# Nanobody mutations against a Streptomycetaceae permease

The target is a permease from Streptomycetaceae, possibly a single domain of it: MEDPGPRAVYLLFSEPTRPFGDDPTLDFLVKARGQWVAIETLVRTWDGDGLDTFLSSLAEDFRGWEGSRAWRSLERDLTLSAEHRPGGYVQVTWGIHDRPPSEEWHFETTTVHAAGEEMRNLAAEFRTFLTSTVE

The starting nanobody, numbered sequentially along its chain: QVQLVESGGALVQPGGSLRLSCAASGFTVRDYISRWYRQAPGKEREWVAGMPPDPSRASYEDSVKGRFTISRDDARNTVYLQMNSLKPEDTAVYYCNVDMGDNYWGQGTQVTVSS

Co-folded model of the target and the binder:
């Protein structure tokens, strides 16, 4: 989703699939890549778990909110925590987790987005992604 | 060891009701997606209903929507399928499924809707 430069970690989302057909289960891959990081895991969701609507809600509140707002996938493979910062920015912390029951590790990285416009674009990208299944 | 045991299948008249049970052992069913499938004679197995950990997000195949309800009793570690307004076309073997990375299936319980 981002190309943040040579020393940054970027996240790539790919291969949305519906492994059970008519069932709402929607899987996709998330990759974290950087000079010192190479992580790839499968994220399992129930029809996307509202990731796109969560991001849209952050964009709608461009004036800000107190504390953090959180989202998680069904099995907590992927988590987001978002804070609105002075100056009109949203700080999003992305978590990639070892799936229950083991839960032996996790990885976090943070991206910064202009409130409103960049958050709305991010939400729209995820809406398109979550509706574009591959087989 | 993970086990799923269905029960509650019976012969009922059209318009009747049944509640199927899926008793789970070896894991906590609340943490995973629970599903009901059915297979009628000569047909492929089809998805009927599914419920993620949040039961308010349960989903149903169109032909059973409004008639069937999937639910869970966390204290008994059991998933249910309440089937109302049963029709002859609901006749099938019903299977419980839980997705834990590997898929686990029960042995099935027969539901027959016939006058």
């Amino acid at each position: 989703m981002e190309d943040p430069g040579p020393r940054a970690v970027y996240l790539l989302f790919s291969e949305p699939t519906r492994p059970f057909g008519d069932d709402p289960t929607l899987d996709f891959l998330v990759k974290a890549r950087g000079q010192w990081v190479a992580i790839e895991t499968l994220v399992r969701t129930w029809d996307g778990d509202g990731l796109d609507t969560f991001l849209s809600s952050l964009a709608e509140d461009f004036r800000g909110w107190e504390g953090s707002r959180a989202w998680r996938s069904l099995e907590r493979d992927l988590t987001l925590s978002a804070e609105h910062r002075p100056g009109g920015y949203v700080q999003v912390t992305w978590g990639i987790h070892d799936r229950p029951p083991s839960e032996e590790w996790h990885f976090e990285t943070t991206t910064v987005h202009a409130a409103g416009e960049e958050m709305r674009n991010l939400a729209a990208e995820f809406r398109t992604f979550l509706t574009s299944t591959v087989e | 060891q993970v086990q799923l045991v269905e029960s509650g299948g019976a012969l009922v008249q059209p318009g009747g009701s049944l509640r199927l049970s899926c008793a789970a052992s070896g894991f906590t069913v609340r943490d995973y997606i629970s599903r009901w499938y059915r297979q009628a004679p000569g047909k492929e197995r089809e998805w009927v209903a599914g419920m993620p950990p949040d039961p308010s997000r349960a989903s149903y195949e169109d032909s059973v929507k409004g008639r069937f309800t999937i639910s869970r009793d966390d204290a008994r570690n059991t998933v249910y399928l309440q089937m109302n307004s049963l029709k002859p076309e609901d006749t099938a073997v019903y299977y419980c499924n839980v997705d834990m990375g590997d898929n686990y299936w029960g042995q099935g319980t027969q539901v027959t809707v016939s006058s």

All structures and effects here are computed, not measured, with each outcome drawn from a comparison of predicted interface scores.

## The CDR2 and CDR3 loops

The first mutant carries S59I in the binder's CDR2. The starting design, our baseline, has no reliable placement on the target, so Ser59 has no known partners. The mutant is inferior by the score. It also lacks a dependable position, leaving no contacts to explain the result.

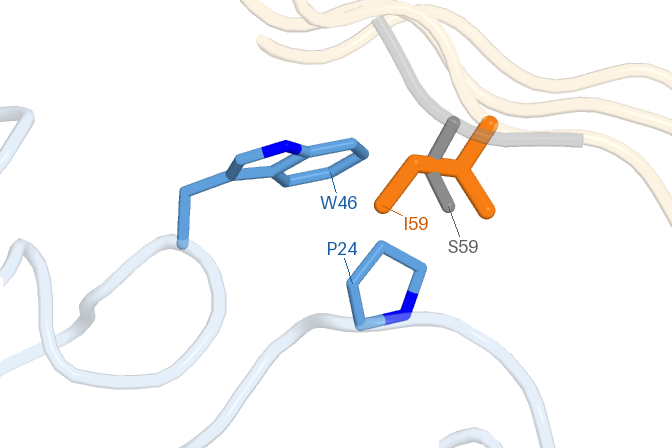
S59I near target Pro24 and Trp46, with the old side chain gray, the new one orange and target residues blue. Here and below, any dashes link polar atoms that lie close in one sampled model; the text goes by what most predictions agree on, which may be fewer bonds.

Next, S59T is paired with D99N in CDR3, where the original contacts are equally unknown. By the score, the pair is inferior to the baseline. The complex remains unresolved, and neither mutation can be singled out.

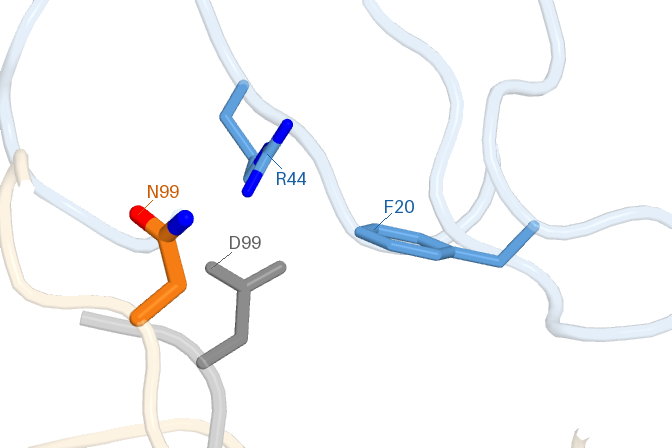
D99N with target Phe20 and Arg44.

P52G in CDR2 and N103Q in CDR3 also replace residues without established partners. This mutant is far superior by the score and becomes the baseline. The binder now takes a definite position, with Gly52 grazing target Trp46 and Leu74, and Gln103 resting against target Phe20. Glycine may give the loop room or flexibility, and glutamine reaches farther than asparagine, but their contributions cannot be separated.

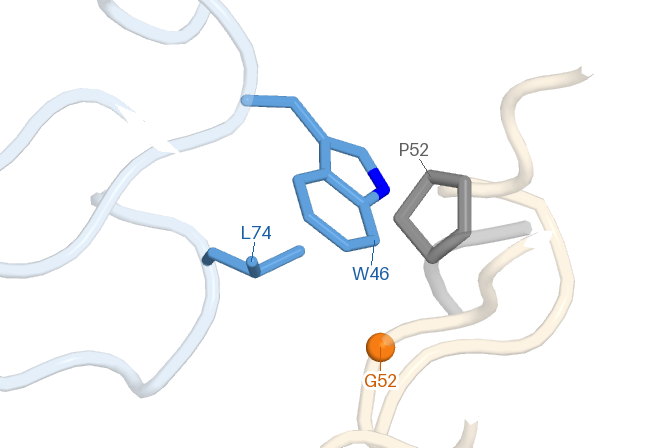
P52G beside target Trp46 and Leu74.

## Around target Asp23 and Trp46

R35Y replaces a CDR1 arginine that lies against target Phe20, forms a salt bridge with Asp23 and hydrogen-bonds to Thr25, although it sits near the like charge of target Arg44. The score rates the mutant far inferior. Tyr35 keeps only the bond to Thr25, and binder Arg57 loses its backbone hydrogen bond to target Trp46. The salt bridge and packing probably outweigh any repulsion from Arg44.

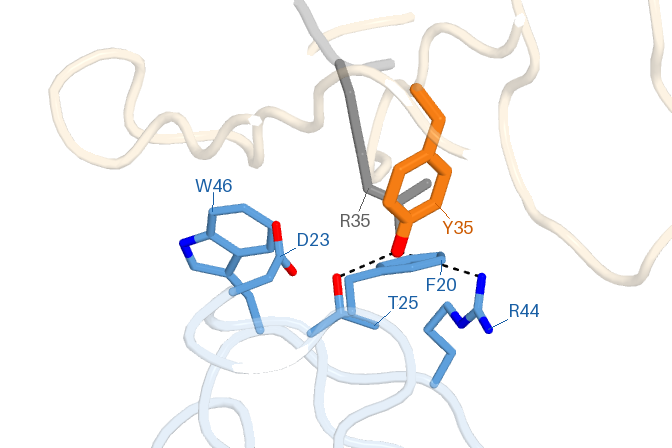
R35Y among target Phe20, Asp23, Thr25, Arg44 and Trp46.

Another mutant combines D31K, where the CDR1 aspartate brushes target Pro100 and Pro101, with G52W, where the glycine skims target Trp46 and Leu74. It proves far inferior by the score, and the binder can no longer be placed reliably. Tryptophan's bulk is a plausible cause, but the charge reversal could also contribute.

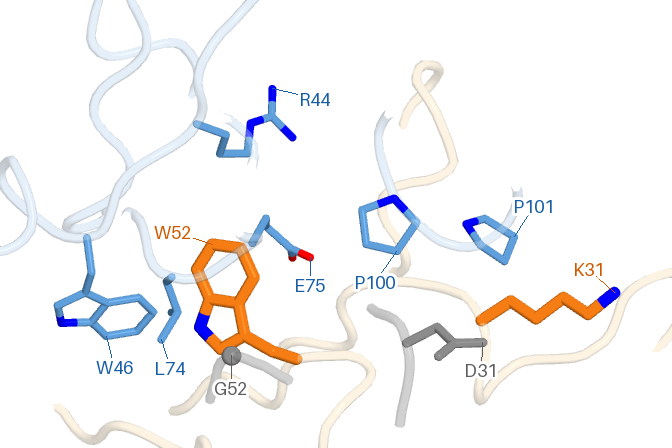
G52W and D31K with target Arg44, Trp46, Leu74, Glu75, Pro100 and Pro101.

G52M changes that same lightly touching glycine alone. By the score it is far inferior, again without a settled complex. Even a flexible side chain is poorly tolerated, suggesting that position 52 needs glycine's small size or backbone freedom.

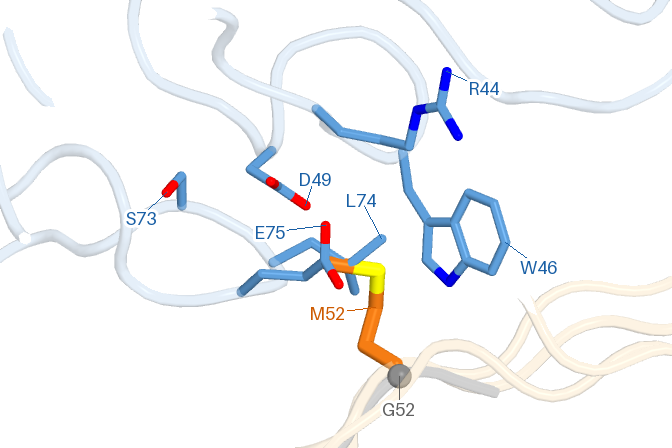
G52M laid onto the baseline's pose, with target Arg44, Trp46, Asp49, Ser73, Leu74 and Glu75.

R57T alters a well-connected CDR2 residue. Arg57 makes a backbone hydrogen bond to target Trp46, a salt bridge with Asp49 and a hydrogen bond to the backbone of Arg72. It also leans on target Leu74 and lies near Arg72's positive charge. The mutant is superior by the score and is carried forward.

Thr57 retains just the Trp46 bond and the Leu74 contact, while binder Pro53 stops packing against target Glu75. Relief of charge repulsion may explain the gain, and threonine's branched side chain suits an extended backbone. A salt bridge, then, is not always worth keeping.

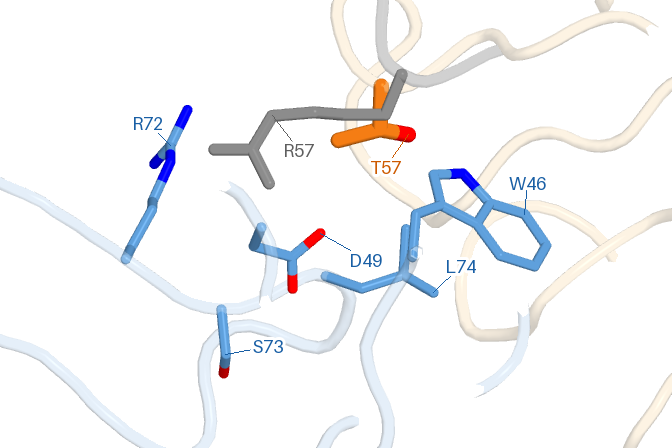
R57T with target Trp46, Asp49, Arg72, Ser73 and Leu74.

S59I is now made in this baseline, where Ser59 sits against target Trp46. The result is superior by the score, so the mutation stays. Ile59 reaches both Trp46 and target Pro24, whose rings suit a nonpolar neighbor. The same mutation scored below the starting design, probably because added packing helps only once the binder is positioned to use it.

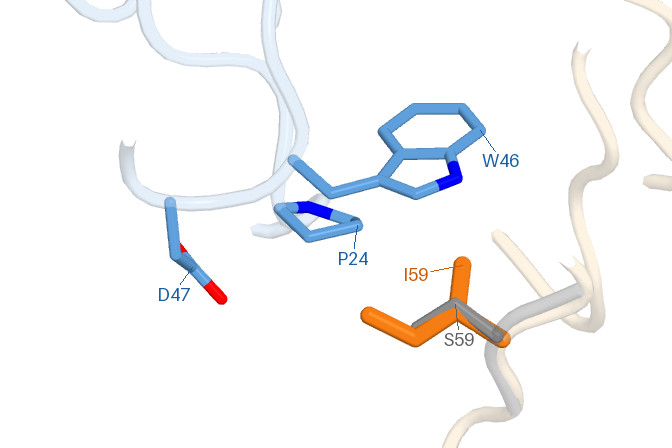
S59I with target Pro24, Trp46 and Asp47.

## The target's Leu74 and Pro100 loops

D31S shortens and neutralizes binder Asp31, which now lies against target Pro100 and Pro101. The score is essentially unchanged, and the baseline stands. Ser31 touches the same prolines, which offer no charge for an aspartate to pair with.

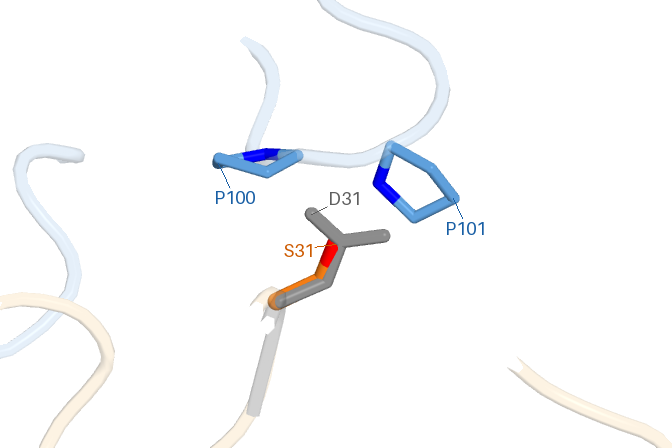
D31S beside target Pro100 and Pro101.

In CDR2, P53Y replaces a proline that only grazes target Leu74. This mutant is far inferior by the score. Tyr53 does reach target Arg76, but that contact apparently cannot offset the added bulk or the loss of proline's restraint on the loop.

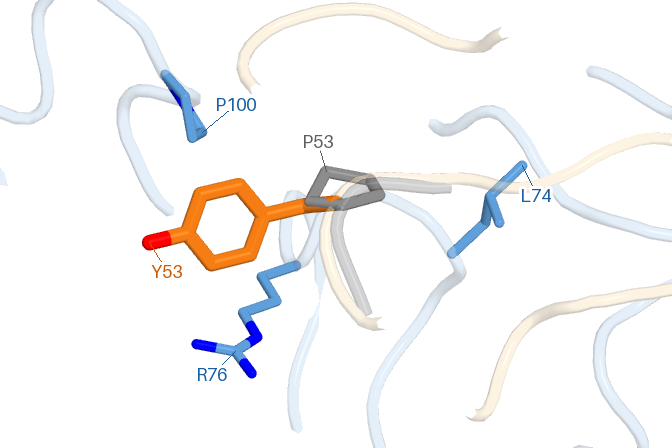
P53Y with target Leu74, Arg76 and Pro100.

Y32D exchanges a CDR1 aromatic ring, resting on target Pro101, for a short acid. The score marks it as inferior. Asp32 holds no consistent contact with the target. Aromatic faces pair well with proline rings, and losing that fit is the likely cost.

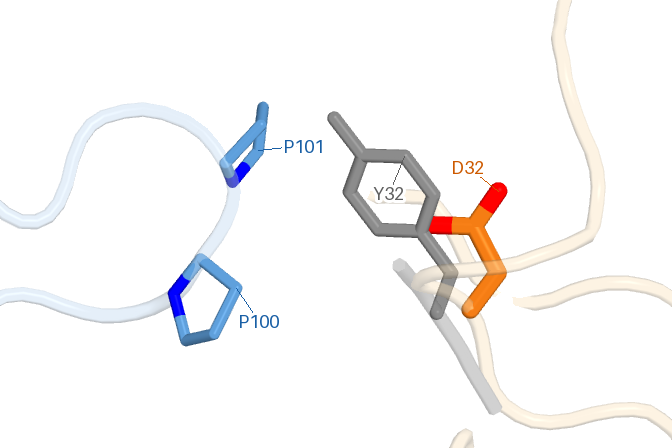
Y32D near target Pro100 and Pro101.

Next door, I33V trims one carbon from a binder side chain nestled among target Arg44, Trp46, Leu74 and Glu75. By the score, the mutant is inferior. Val33 no longer reaches Arg44 but keeps the other contacts, suggesting that isoleucine's extra length helps fill this site.

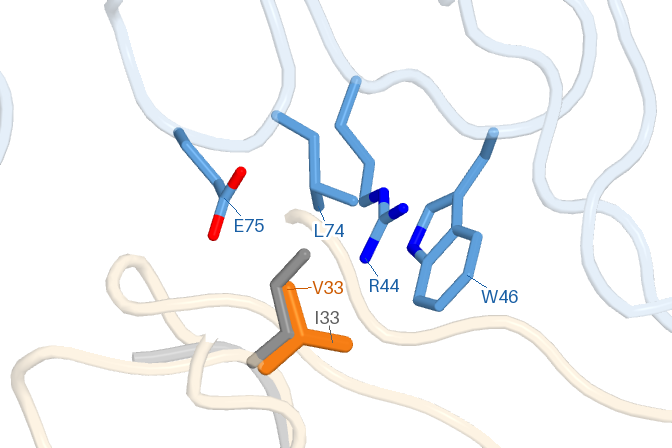
I33V among target Arg44, Trp46, Leu74 and Glu75.

D31N gives a neutral amide to the binder position that meets target Pro100 and Pro101. It is level with the baseline by the score and is not adopted. Asn31 preserves those contacts, so, as with serine, the negative charge seems dispensable.

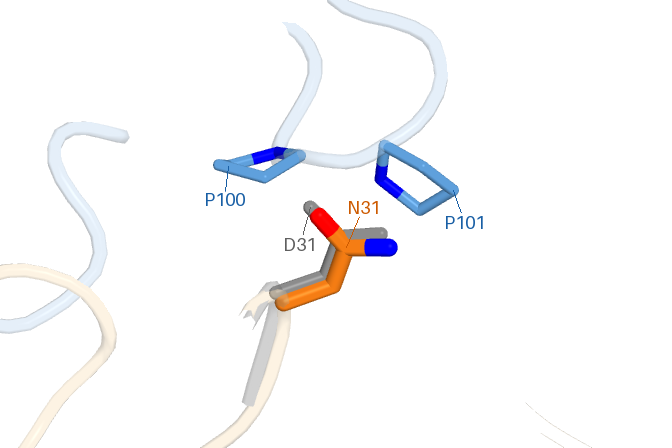
D31N beside target Pro100 and Pro101.

## Target Arg44 and the binder's CDR2

D99G removes the CDR3 side chain that forms a salt bridge with target Arg44. The mutant comes out far inferior by the score. Gly99 makes only glancing contact with Arg44, and binder Asp31 slips off target Pro101. New packing of binder Tyr37 against target Asp23, and of binder Met100 against target Arg44, does not compensate. The lost charge pair is the likely cause, though glycine may also loosen the loop.

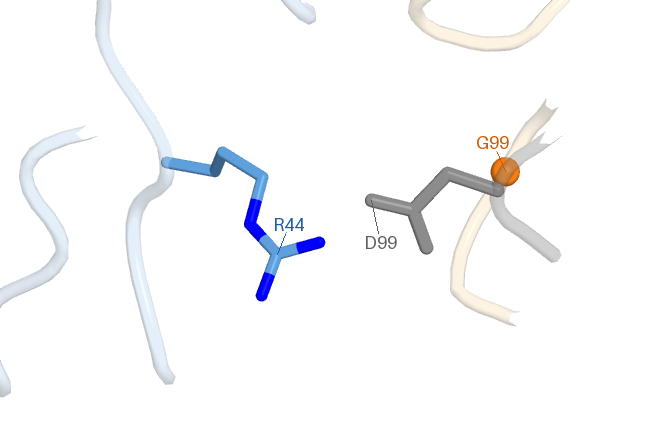
D99G with target Arg44.

P53M puts a flexible chain in place of the binder proline at the edge of target Leu74. The score finds it far inferior. Met53 settles against target Pro100, while binder Asp31 loses contact with that residue. With tyrosine also unfavorable, proline's compactness or rigidity appears to matter more than extra reach.

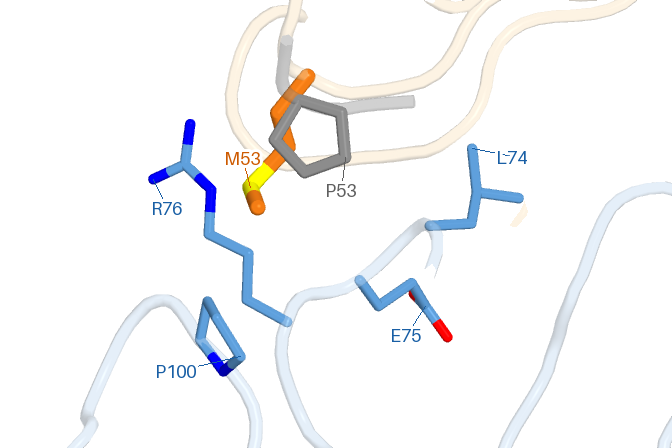
P53M with target Leu74, Glu75, Arg76 and Pro100.

G50R adds a long, positive side chain to CDR2, where Gly50 just meets target Trp46. This is far inferior by the score, and the model cannot position the binder with confidence. There may simply be no room beside the tryptophan.

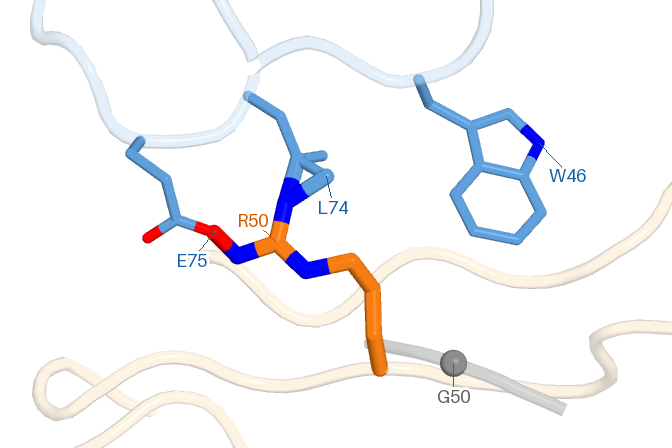
G50R with target Trp46, Leu74 and Glu75.

G50F offers a neutral aromatic ring at the same light contact with target Trp46. It too is far inferior by the score, with no trustworthy placement. Since charged and nonpolar replacements fare alike, crowding is the simpler explanation.

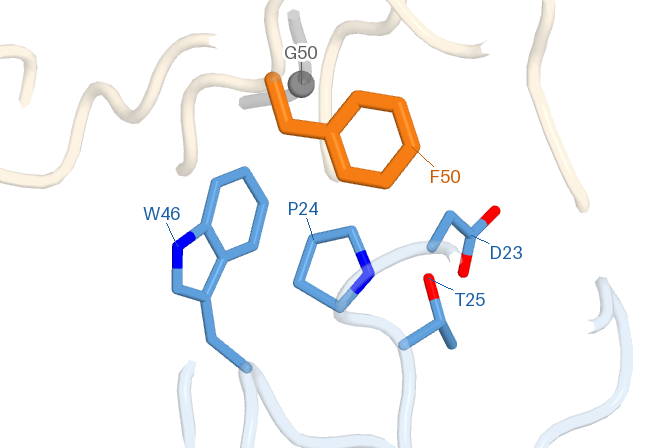
G50F with target Asp23, Pro24, Thr25 and Trp46.

## The assembled interface

The best design carries P52G, R57T, S59I and N103Q. It is far superior to the start by the score, and its interface is predicted with confidence.

Its sequence is: QVQLVESGGALVQPGGSLRLSCAASGFTVRDYISRWYRQAPGKEREWVAGMGPDPSTAIYEDSVKGRFTISRDDARNTVYLQMNSLKPEDTAVYYCNVDMGDQYWGQGTQVTVSS

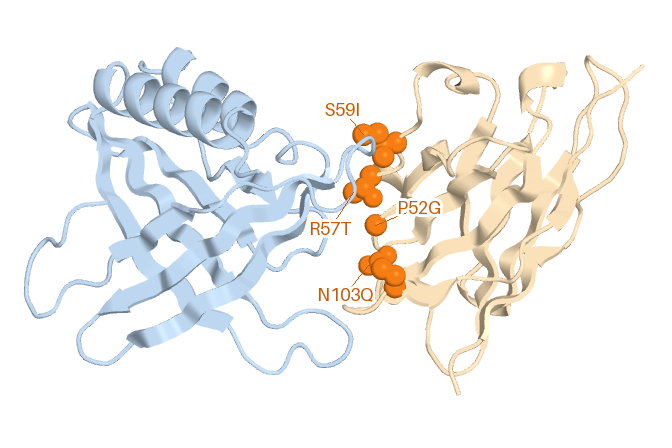
The whole final complex, with the target pale blue, the binder pale orange and side chains that differ from the start as orange spheres.

The predictions favor close, largely nonpolar packing around target Trp46. Binder Ile33 and Ile59 supply branched hydrophobic side chains, while a compact, neutral Thr57 keeps the backbone hydrogen bond. Binder Tyr32 provides an aromatic face for target Pro101, and position 31 accepts aspartate, serine or asparagine.

They also favor complementary charges, with binder Arg35 paired to target Asp23 and binder Asp99 to target Arg44. Several other modelled contacts have no individual test. Binder Asp54 forms salt bridges with target Arg72 and Arg76, and binder Gln103 lies against target Phe20. In the binder's framework, Tyr37 hydrogen-bonds to target Asp23, and Trp47 covers target Asp23 and Pro24.

The predictions argue against adding bulk at binder Gly50, Gly52 or Pro53, shrinking Tyr32 or Ile33, removing the charges at 35 and 99, or keeping arginine at 57 beside target Arg72. The lightly touching CDR2 residues probably let the rest of the binder fit, so those glycines and that proline are best retained.